The surface this nanobody covers is a helix with a greasy face and a charged edge, flanked by a strand. It belongs to an XRE family transcriptional regulator from Rhizobium, a class of protein that typically binds DNA. Residues are numbered sequentially along each chain, not by an antibody scheme.

Target sequence: MERLEYDNIFDAMAESPAEAADLQFRADLVLTLRKLLEERKLRQAEMAEALGVSQPRISELMRGKIELFSADKLIGLLARLNVRLRPSVDADGRVVCEVVQAA

Starting binder sequence: QVQLQESGGGSVQAGGSLKLSCAASGRDLHLFTVGWFRQAPGQDREFVATIKVGGRTNYADSVKGRFTISRDNAKNTGYLQMNSLKPEDTAVYYCAAKRNFIRLPGVPSEYWGQGTQVTVSS

Structure prediction before any mutation:
């Protein structure tokens, strides 16, 4: 049996029910999208164009309304920015997603 | 970038109460797992409490029933209500905010405040 090693900062909190893990993952995706959009210094109209969504959807995203987005949708929006997620295992044995740029 | 600032520490007699605050820059604290940790002199930093995205909480056994973690998204601030304080609760208390699943190159996955001292005298 393989054992996962935990990060000592949040070791007691490393696991969660599937529904709670989905919320955590969506929050991470929203933060990632917003960071990448901010780095490109786009106005909201330009963000909407780059992501292929309406400006009201951009407003919801920038306000962190995770309840309005599925993980599948958010991953698709990352793909519109030529960004992919690669599963990996970190030094503490946790499965994480690395952000990578597609060529 | 998230900056965290703790406040509300101080000295109190055993049995007393304190409420710690963790003010975050920006408006995104609700998108992070938030935690409180503490460190007494000569000891390792230990977990106290966490509140996850969506509001689920968890507590160290030593504080269950006495401490309550919460946050106010409108104020972008986390809280730790500490009741029935004991001398063993004396420590520097730190708040932290963490992403759990996605790693960006050059971006921290966790952020820490500077700490606030809590002293409980008998």
């Amino acid at each position: 049996m393989e054992r996962l090693e935990y990060d000592n900062i949040f070791d007691a909190m490393a696991e969660s029910p599937a529904e709670a893990a989905d919320l955590q993952f969506r929050a991470d995706l929203v933060l990632t999208l917003r960071k990448l959009l901010e780095e490109r210094k786009l106005r909201q109209a330009e963000m909407a164009e780059a992501l292929g969504v309406s400006q009201p959807r951009i407003s919801e995203l920038m306000r962190g309304k995770i309840e309005l987005f599925s993980a599948d949708k958010l991953i698709g929006l990352l793909a519109r920015l030529n960004v992919r997620l690669r599963p990996s295992v970190d030094a503490d044995g946790r499965v994480v997603c690395e952000v990578v740029q597609a060529a | 970038q998230v900056q965290l600032q703790e406040s509300g520490g101080g000295s109190v007699q055993a049995g007393g109460s304190l409420k710690l605050s963790c003010a975050a820059s920006g408006r995104d604290l609700h998108l992070f797992t938030v935690g409180w940790f503490r460190q007494a002199p000569g000891q390792d930093r230990e977990f106290v409490a966490t509140i996850k995205v969506g509001g689920r909480t968890n507590y160290a056994d030593s504080v269950k029933g006495r401490f309550t973690i919460s946050r106010d998204n409108a104020k972008n601030t986390g809280y730790l209500q500490m009741n029935s304080l004991k001398p063993e609760d004396t420590a520097v208390y730190y708040c932290a905010a963490k992403r759990n699943f996605i790693r960006l190159p050059g971006v921290p996955s966790e952020y820490w405040g500077q700490g606030t001292q809590v002293t409980v005298s008998s």

In the starting model, the binder's CDR3 lies over the target's A21, Q24, F25, D28, L31, T32 and K35, and runs beside the strand from V96 to V99. CDR1 reaches L31, R34 and G64, while CDR2 sits over M13, P17 and L23. The structures are computed, and so are the verdicts on binding, which reflect how good each modelled interface looks; no experiment stands behind them.

Each round changes the best sequence so far, called the parent sequence.

## Round 1: F101→K + L104→W

Problem: Both positions are in CDR3. What happens when F101→K swaps an aromatic ring for a positive charge, and L104→W swaps a mid-sized greasy side chain for a large aromatic one?

Solution: The pair scores far below the parent sequence, which stays in place. In the parent, F101 covers the target's A21, Q24 and F25, and L104 rests against T32, K35 and V99. Neither new side chain is placed reliably, so there are no new contacts to read. A charge probably sits poorly against F25, but the pair can't be separated.

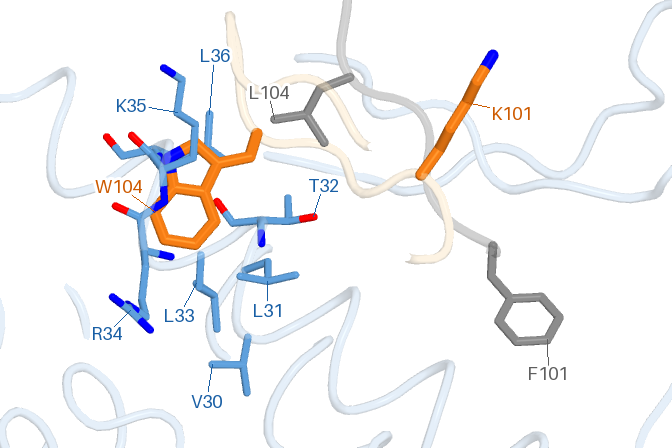
F101→K and L104→W (orange) laid over the parent's side chains (gray), with target residues including L31, T32 and K35 in blue. The close-ups each come from a single predicted structure, whose polar contacts are dashed; the description keeps to bonds found in a majority of the models.

## Round 2: K98→L + F101→I

Problem: Now CDR3 becomes greasier at one point and slimmer at another. Does trading the charge of K98 for leucine, and the ring of F101 for isoleucine, help or hurt?

Solution: The modelled interface improves, and both substitutions carry forward. K98 had touched the target's F10 while sitting near R94, a like charge; L98 makes only slight contact with Q24. I101 gives up A21 but keeps Q24, F25 and the backbone hydrogen bonds to D28 and C97. Relief from the repulsion near R94 may contribute, though the two changes arrive together.

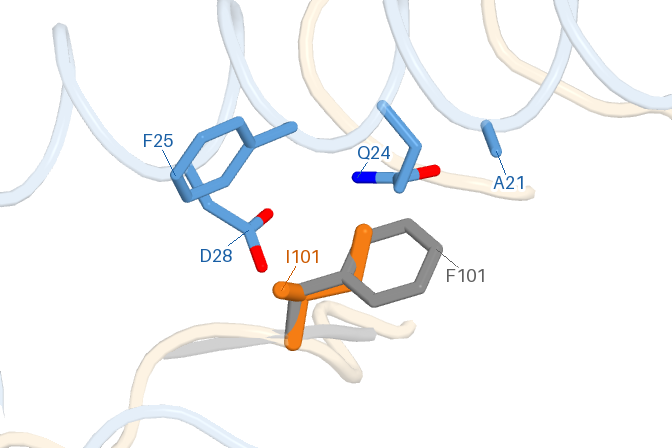
F101→I beside the target's A21, Q24, F25 and D28.

## Round 3: G54→Q + L98→I

Problem: G54 is in CDR2 and has no side chain; L98 is in CDR3. What do a long polar side chain at the first and a reshaped greasy one at the second do?

Solution: Binding is predicted to diminish greatly, so the parent sequence stands. G54 had only grazed the target's E15 and L23, and L98 only Q24. The model can't place either replacement with confidence. Glutamine's added bulk may be hard to fit at position 54, but the contacts don't settle which change matters.

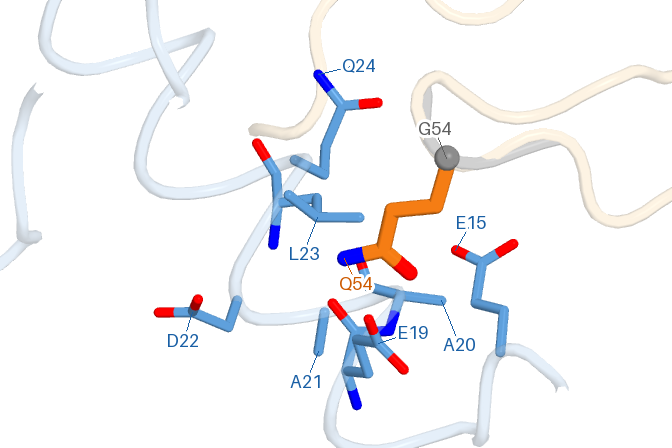
G54→Q laid over the parent, near the target's E15, L23 and Q24.

## Round 4: F32→S + N100→A

Problem: F32 in CDR1 and N100 in CDR3 are both trimmed, one to a small polar residue and the other to a small greasy one. Can the interface spare them?

Solution: It scores far below the parent sequence, and neither substitution is kept. F32 had rested on the target's L31, whereas S32 just brushes Q24. N100 had made a backbone hydrogen bond to D28, and A100 is left with a faint touch there. Lost greasy contact and a lost hydrogen bond both fit the drop, and this pair can't rank them.

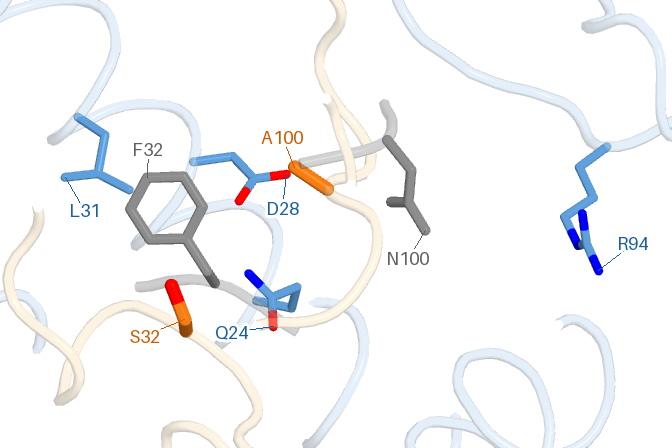
F32→S and N100→A near the target's Q24, D28, L31 and R94.

## Round 5: D28→E + R103→K

Problem: Each substitution keeps its charge and alters the side chain carrying it: D28→E in CDR1, R103→K in CDR3. Is charge all that counts?

Solution: The modelled interaction gets weaker, and the parent sequence remains. E28 still forms a salt bridge with the target's R34 and gains contact with L31. K103 keeps V96 and the backbone bonds to C97 and V99, but loses the salt bridge with D90 and the contact with E98. That loss may explain the result, though E28 is not cleared.

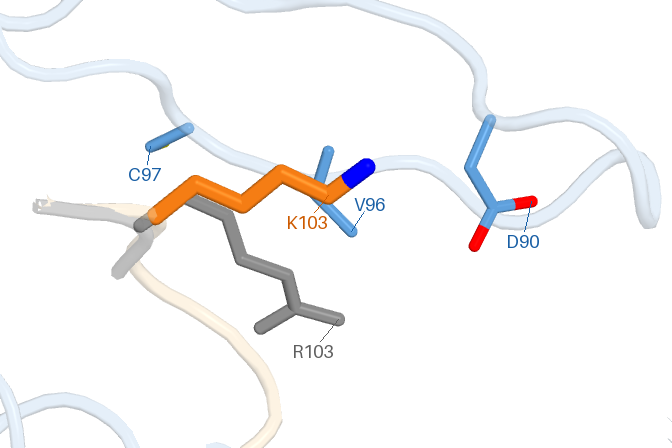
R103→K with the parent binder laid over it, near the target's D90, V96 and C97.

## Round 6: N100→R + L104→I

Problem: CDR3 takes a long positive side chain at N100 and a branched greasy one at L104. Where does that leave the binder?

Solution: It scores above the parent sequence, so R100 and I104 are carried forward. The contacts don't readily say why. N100's backbone hydrogen bond to the target's D28 disappears, and R100 ends up near R94, a like charge. I104 gives up K35 and V99 for T32. Elsewhere, the binder's T33 gains a backbone hydrogen bond to Q24, and R99 now touches D28.

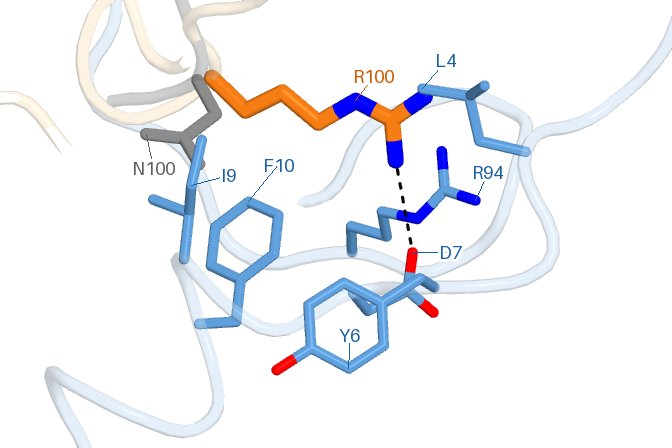
N100→R with the parent binder laid over it, near the target's I9, F10 and R94.

## Round 7: R100→W + I101→V

Problem: Two neighbours in CDR3 change together. R100 trades its charge for a large aromatic ring, and I101 becomes the slightly smaller valine. Better or worse?

Solution: The pair is predicted to boost binding, and both substitutions join the parent sequence. R100 had sat near the target's R94; W100 instead covers M13, A21, Q24 and F25, with a backbone hydrogen bond to D28. V101 keeps F25 and its backbone bonds but lets go of Q24. The binder also shifts, and its R99 now forms a salt bridge with D28. A broad aromatic side chain plausibly suits this mostly greasy patch, although valine's share is unknown.

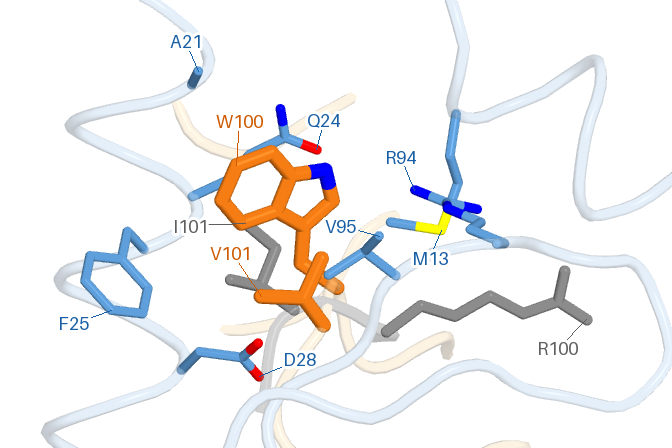
R100→W and I101→V with the parent binder laid over them, near the target's M13, A21, Q24 and F25.

## Round 8: I102→L + E110→S

Problem: I102 in CDR3 becomes leucine, equally greasy but differently branched. E110, at the end of the same loop, loses its charge to serine. Does the interface notice?

Solution: It does: the modelled interface deteriorates, and the parent sequence holds. I102 had touched the target's F25, D28, L29, T32 and L85. L102 drops F25 and T32 and picks up C97 and V99. S110 gains a hydrogen bond to E5 and keeps I9. The binder shifts, and R99 loses its hydrogen bond to D28's backbone. Leucine's different shape may fit less well, but the serine came with it.

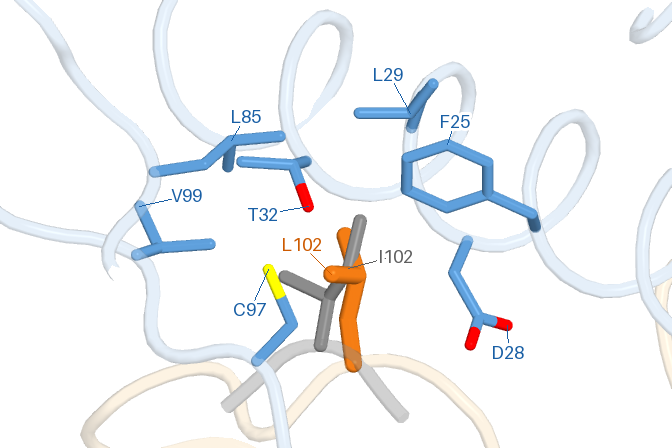
I102→L near the target's F25, L29, T32, L85 and C97.

## Round 9: I102→F + E110→T

Problem: What if position 102 receives an aromatic ring while E110 becomes threonine?

Solution: The result scores far below the parent sequence, which is unchanged. F102 still reaches the target's F25, D28, L29 and L85 and adds C97, but it loses T32. T110 has no lasting contact, where E110 had touched I9. R99 also loses both its salt bridge with D28 and its hydrogen bond to that residue's backbone. The ring may be too large here, yet its own contacts look respectable and don't account for so big a drop.

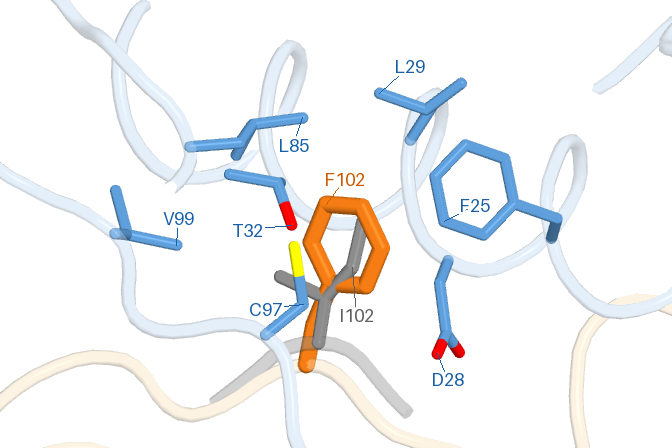
I102→F near the target's F25, L29, T32, L85 and C97.

## Round 10: R27→W + L31→I

Problem: In CDR1, R27 gives up its charge for a large aromatic ring, and L31 becomes isoleucine. How does the first loop take it?

Solution: Badly, with predicted binding diminished by a wide margin; both residues revert. R27's side chain had held the backbone of the target's M62, despite lying near R34. W27 covers L31 and R34 but makes no such bond. The binder's I31 keeps the target's L31 and loses A27. The binder shifts, breaking R99's salt bridge with D28. Loss of polar and charged bonds fits the result, without separating the two changes.

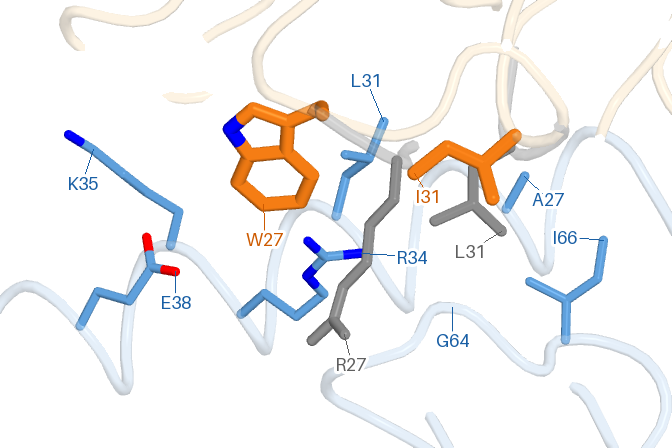
R27→W and L31→I near the target's A27, L31, R34 and G64.

## Round 11: R99→F + I104→Y

Problem: Two more CDR3 positions turn aromatic: R99→F removes a charge, and I104→Y adds a ring with a hydroxyl. Do more rings mean more grip?

Solution: Not in the model, where the interaction gets weaker and the parent sequence is retained. R99 had joined the target's D28 through a salt bridge and bonded to T32; F99 merely rests on D28 and L31. Y104 trades T32 for L36 and gains hydrogen bonds to E39 and Q101. An uncharged ring can't replace arginine's pairing with an acid, which may outweigh what tyrosine gains.

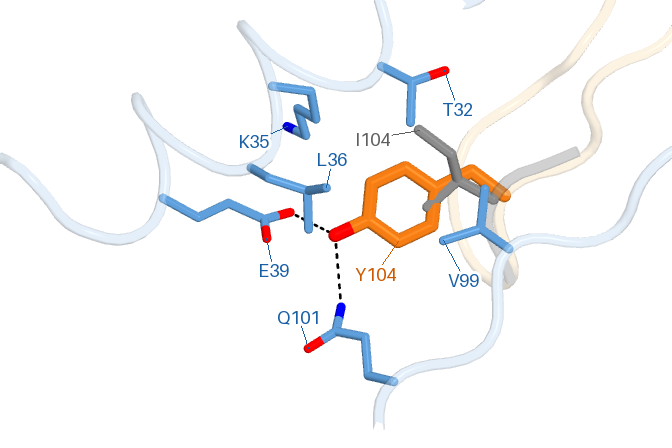
I104→Y with the parent binder laid over it, near the target's T32, K35, E39 and Q101.

## Round 12: H30→Y + R99→Q

Problem: R99 is tried again, this time as glutamine, which is polar but uncharged. In CDR1, H30 becomes the larger tyrosine. What follows?

Solution: This version scores below the parent sequence and is set aside. Y30 keeps H30's hydrogen bond to the backbone of the target's G64 and adds one to R63. Q99 retains only L31, losing the salt bridge with D28 and the bond to T32. The binder also shifts. The missing charge at position 99 is the likelier cause, since Y30's contacts hold up, but the pair leaves room for doubt.

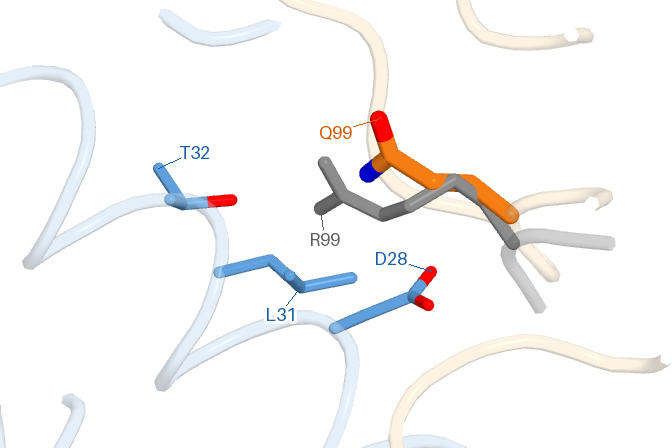
R99→Q near the target's D28, L31 and T32.

## Round 13: I102→Y + I104→E

Problem: Position 102 takes a ring with a hydroxyl, and I104 takes a negative charge. Can this part of CDR3 hold polar groups?

Solution: The modelled interface deteriorates sharply, leaving the parent sequence as it was. I102 had lain among the target's F25, L29, T32 and L85, and I104 against T32, K35 and V99. Neither replacement is placed with any certainty, so the new contacts can't be described. Two greasy side chains are lost at once, which probably hurts, even with K35 nearby as a possible partner for glutamate.

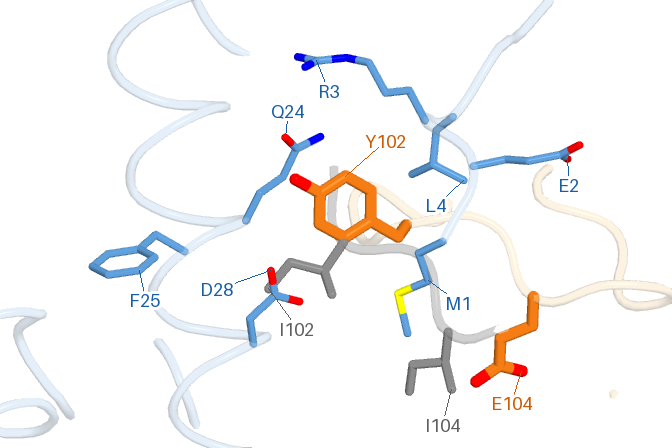
I102→Y and I104→E near target residues including Q24, F25 and D28.

## Round 14: F32→I + I102→D

Problem: F32 in CDR1 loses its ring but stays greasy, while I102 becomes a short acid. What does the model make of them?

Solution: Both are dropped, as the pair scores far below the parent sequence. F32 had rested on the target's L31, and I102 had met F25, L29 and L85 as well as D28. The replacements have no trustworthy placement. An acid among greasy residues and close to D28, which is also negative, is probably unfavorable; how much F32→I adds is unclear.

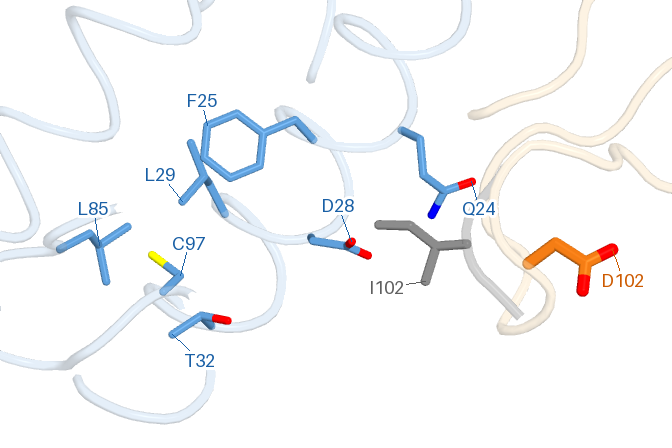
I102→D near the target's F25, D28, L29 and L85.

## Round 15: T50→I + R103→W

Problem: T50 in CDR2 becomes greasy, and R103 in CDR3 swaps its charge for a large ring. Is extra greasy surface worth having here?

Solution: Predicted binding falls a long way, and the parent sequence survives. I50 does gain the target's A12 and M13, where T50 had only brushed A12. W103 keeps the backbone bonds to C97 and V99 but loses V96, and R99's salt bridge with D28 breaks. That broken charge pair may be part of the cost, though the contacts don't show which substitution causes it.

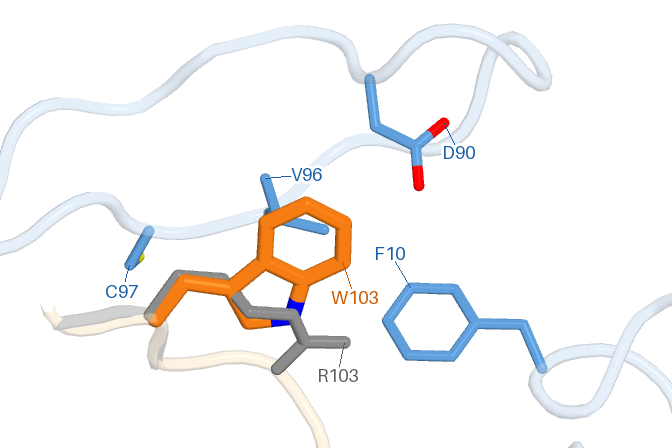
R103→W near the target's F10, D90, V96 and C97.

## Round 16: R56→H + I102→M

Problem: R56 in CDR2 becomes histidine, and I102 becomes methionine, a flexible greasy side chain. Which way does the score move?

Solution: Hardly at all: the variant comes out about level with the parent sequence, which is kept. H56 stays on the target's P17 and adds A20. M102 keeps every contact of I102, from F25 to L85, and adds C97. Methionine is greasy and similar in size to isoleucine, which probably explains why so little changes.

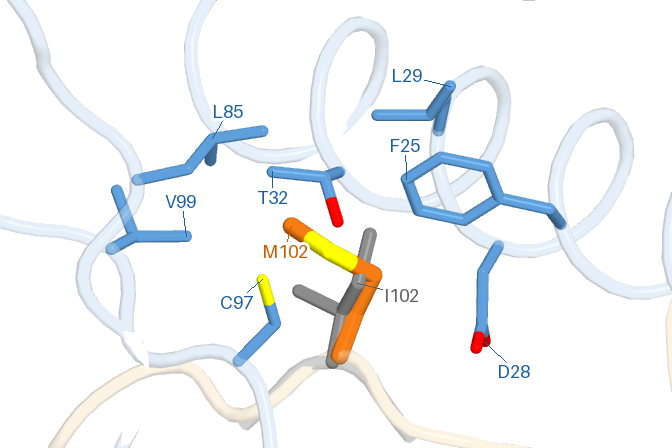
I102→M near the target's F25, D28, L29, T32 and L85.

## Round 17: D28→S + I102→L

Problem: Leucine returns at position 102, now with a CDR1 change that replaces the acid D28 with small, uncharged serine. What is the effect?

Solution: The modelled interaction gets weaker, and the parent sequence is unchanged. The binder's D28 had formed a salt bridge with the target's R34; S28 manages a hydrogen bond. L102 keeps F25, D28, L29 and L85 and gains C97 and V99, but again loses T32. Giving up a charge pair probably costs something, and leucine has now come out lower beside two different partners.

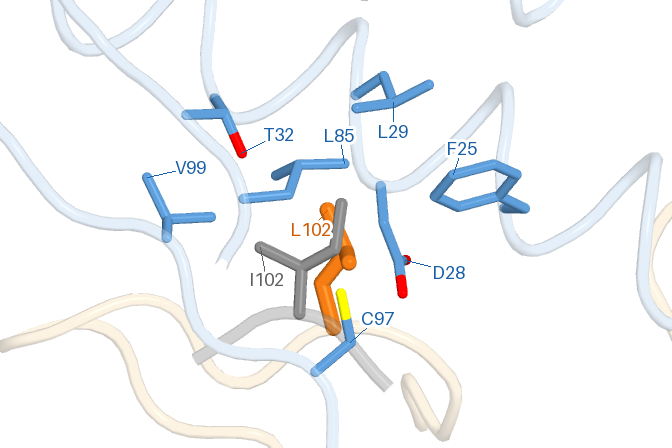
I102→L near the target's F25, L29, T32, L85 and V99.

## Round 18: R27→Y + I102→T

Problem: R27 in CDR1 becomes tyrosine, and I102 becomes threonine, which is shorter and partly polar. Does the interface adapt?

Solution: Far from it; the variant scores far below the parent sequence and is discarded. Y27 finds no lasting contact, so the bond to the backbone of the target's M62 is gone. T102 gains a hydrogen bond to D28 but loses L29, T32 and L85. The binder shifts, and R99's salt bridge with D28 breaks. Less greasy contact at position 102 probably matters, alongside the CDR1 loss.

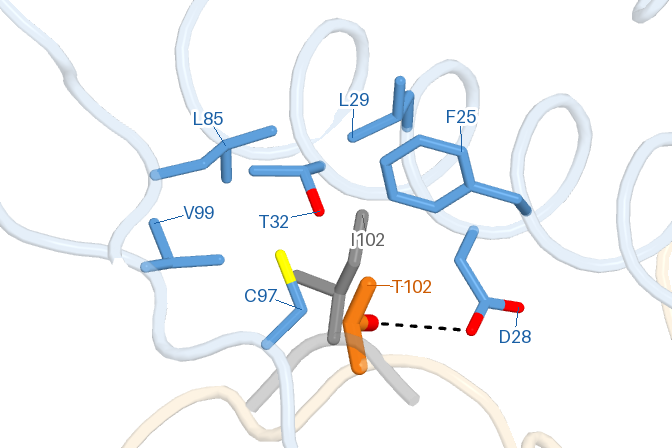
I102→T near the target's F25, D28, L29, T32 and L85.

## Round 19: F32→W + I102→E

Problem: F32 is exchanged for a bigger aromatic residue, and I102 for a longer acid than aspartate. Does either size change help?

Solution: The modelled interface deteriorates severely, and the parent sequence stays. The contacts of F32 with the target's L31, and of I102 with F25, L29 and L85, have no dependable replacement, because neither new side chain is placed confidently. As with aspartate, a negative charge near D28 and among greasy residues is a plausible cause, but the tryptophan's part is unknown.

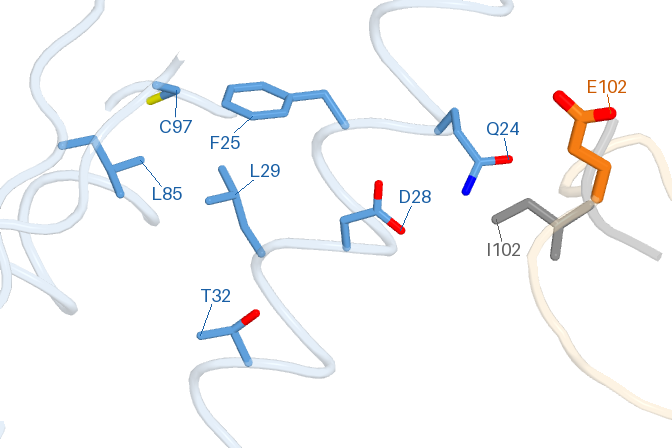
I102→E near the target's F25, D28, L29 and L85.

## The sequence that stands

The best design is the parent sequence set in Round 7. It differs from the start by K98→L, N100→W, F101→V and L104→I, and its modelled interface scores far above the starting one.

Final binder sequence: QVQLQESGGGSVQAGGSLKLSCAASGRDLHLFTVGWFRQAPGQDREFVATIKVGGRTNYADSVKGRFTISRDNAKNTGYLQMNSLKPEDTAVYYCAALRWVIRIPGVPSEYWGQGTQVTVSS

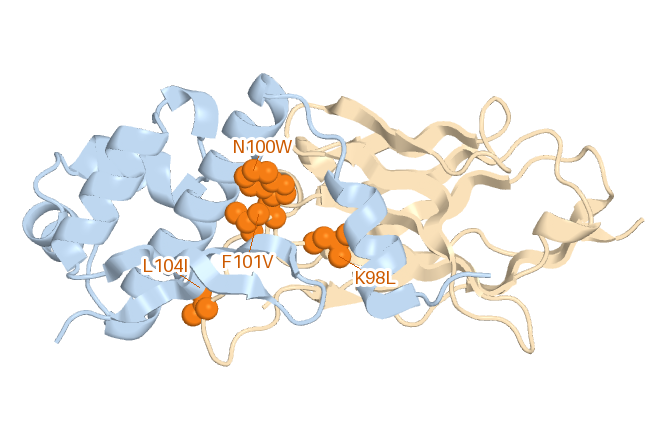
The whole final complex, with the target in pale blue, the binder in pale orange, and the side chains that differ from the start as orange spheres.

## What this target wants from a binder

The predictions favor a greasy CDR3 centre framed by charge pairs. At position 100, a large aromatic side chain covers the target's M13, A21, Q24 and F25, and tryptophan is the best choice tried. Position 101 favors a modest greasy residue such as valine against F25; lysine belongs to a far weaker design.

Position 102 faces F25, L29, T32 and L85. Isoleucine serves well and methionine looks acceptable, while leucine comes out lower. Designs with aromatic residues, threonine or acids there fall far behind, though always with a second change. Position 104, near T32, K35 and V99, favors isoleucine, and the designs with tryptophan, tyrosine or glutamate all score lower.

Around this centre, charge matters. Arginine at 99 pairs with the target's D28, and both uncharged replacements accompany a loss. The binder's own D28 pairs with R34, and neither glutamate nor serine comes with a gain. Arginine is also the safer choice at 27 and 103.

In CDR1, phenylalanine at 32 is worth keeping against the target's L31, since serine, isoleucine and tryptophan all appear in much weaker designs. Position 56 looks more forgiving. Most substitutions were tested in pairs, so these are leanings rather than rules. Above all, the predictions advise against putting acids in the greasy centre or giving up the arginine that meets D28.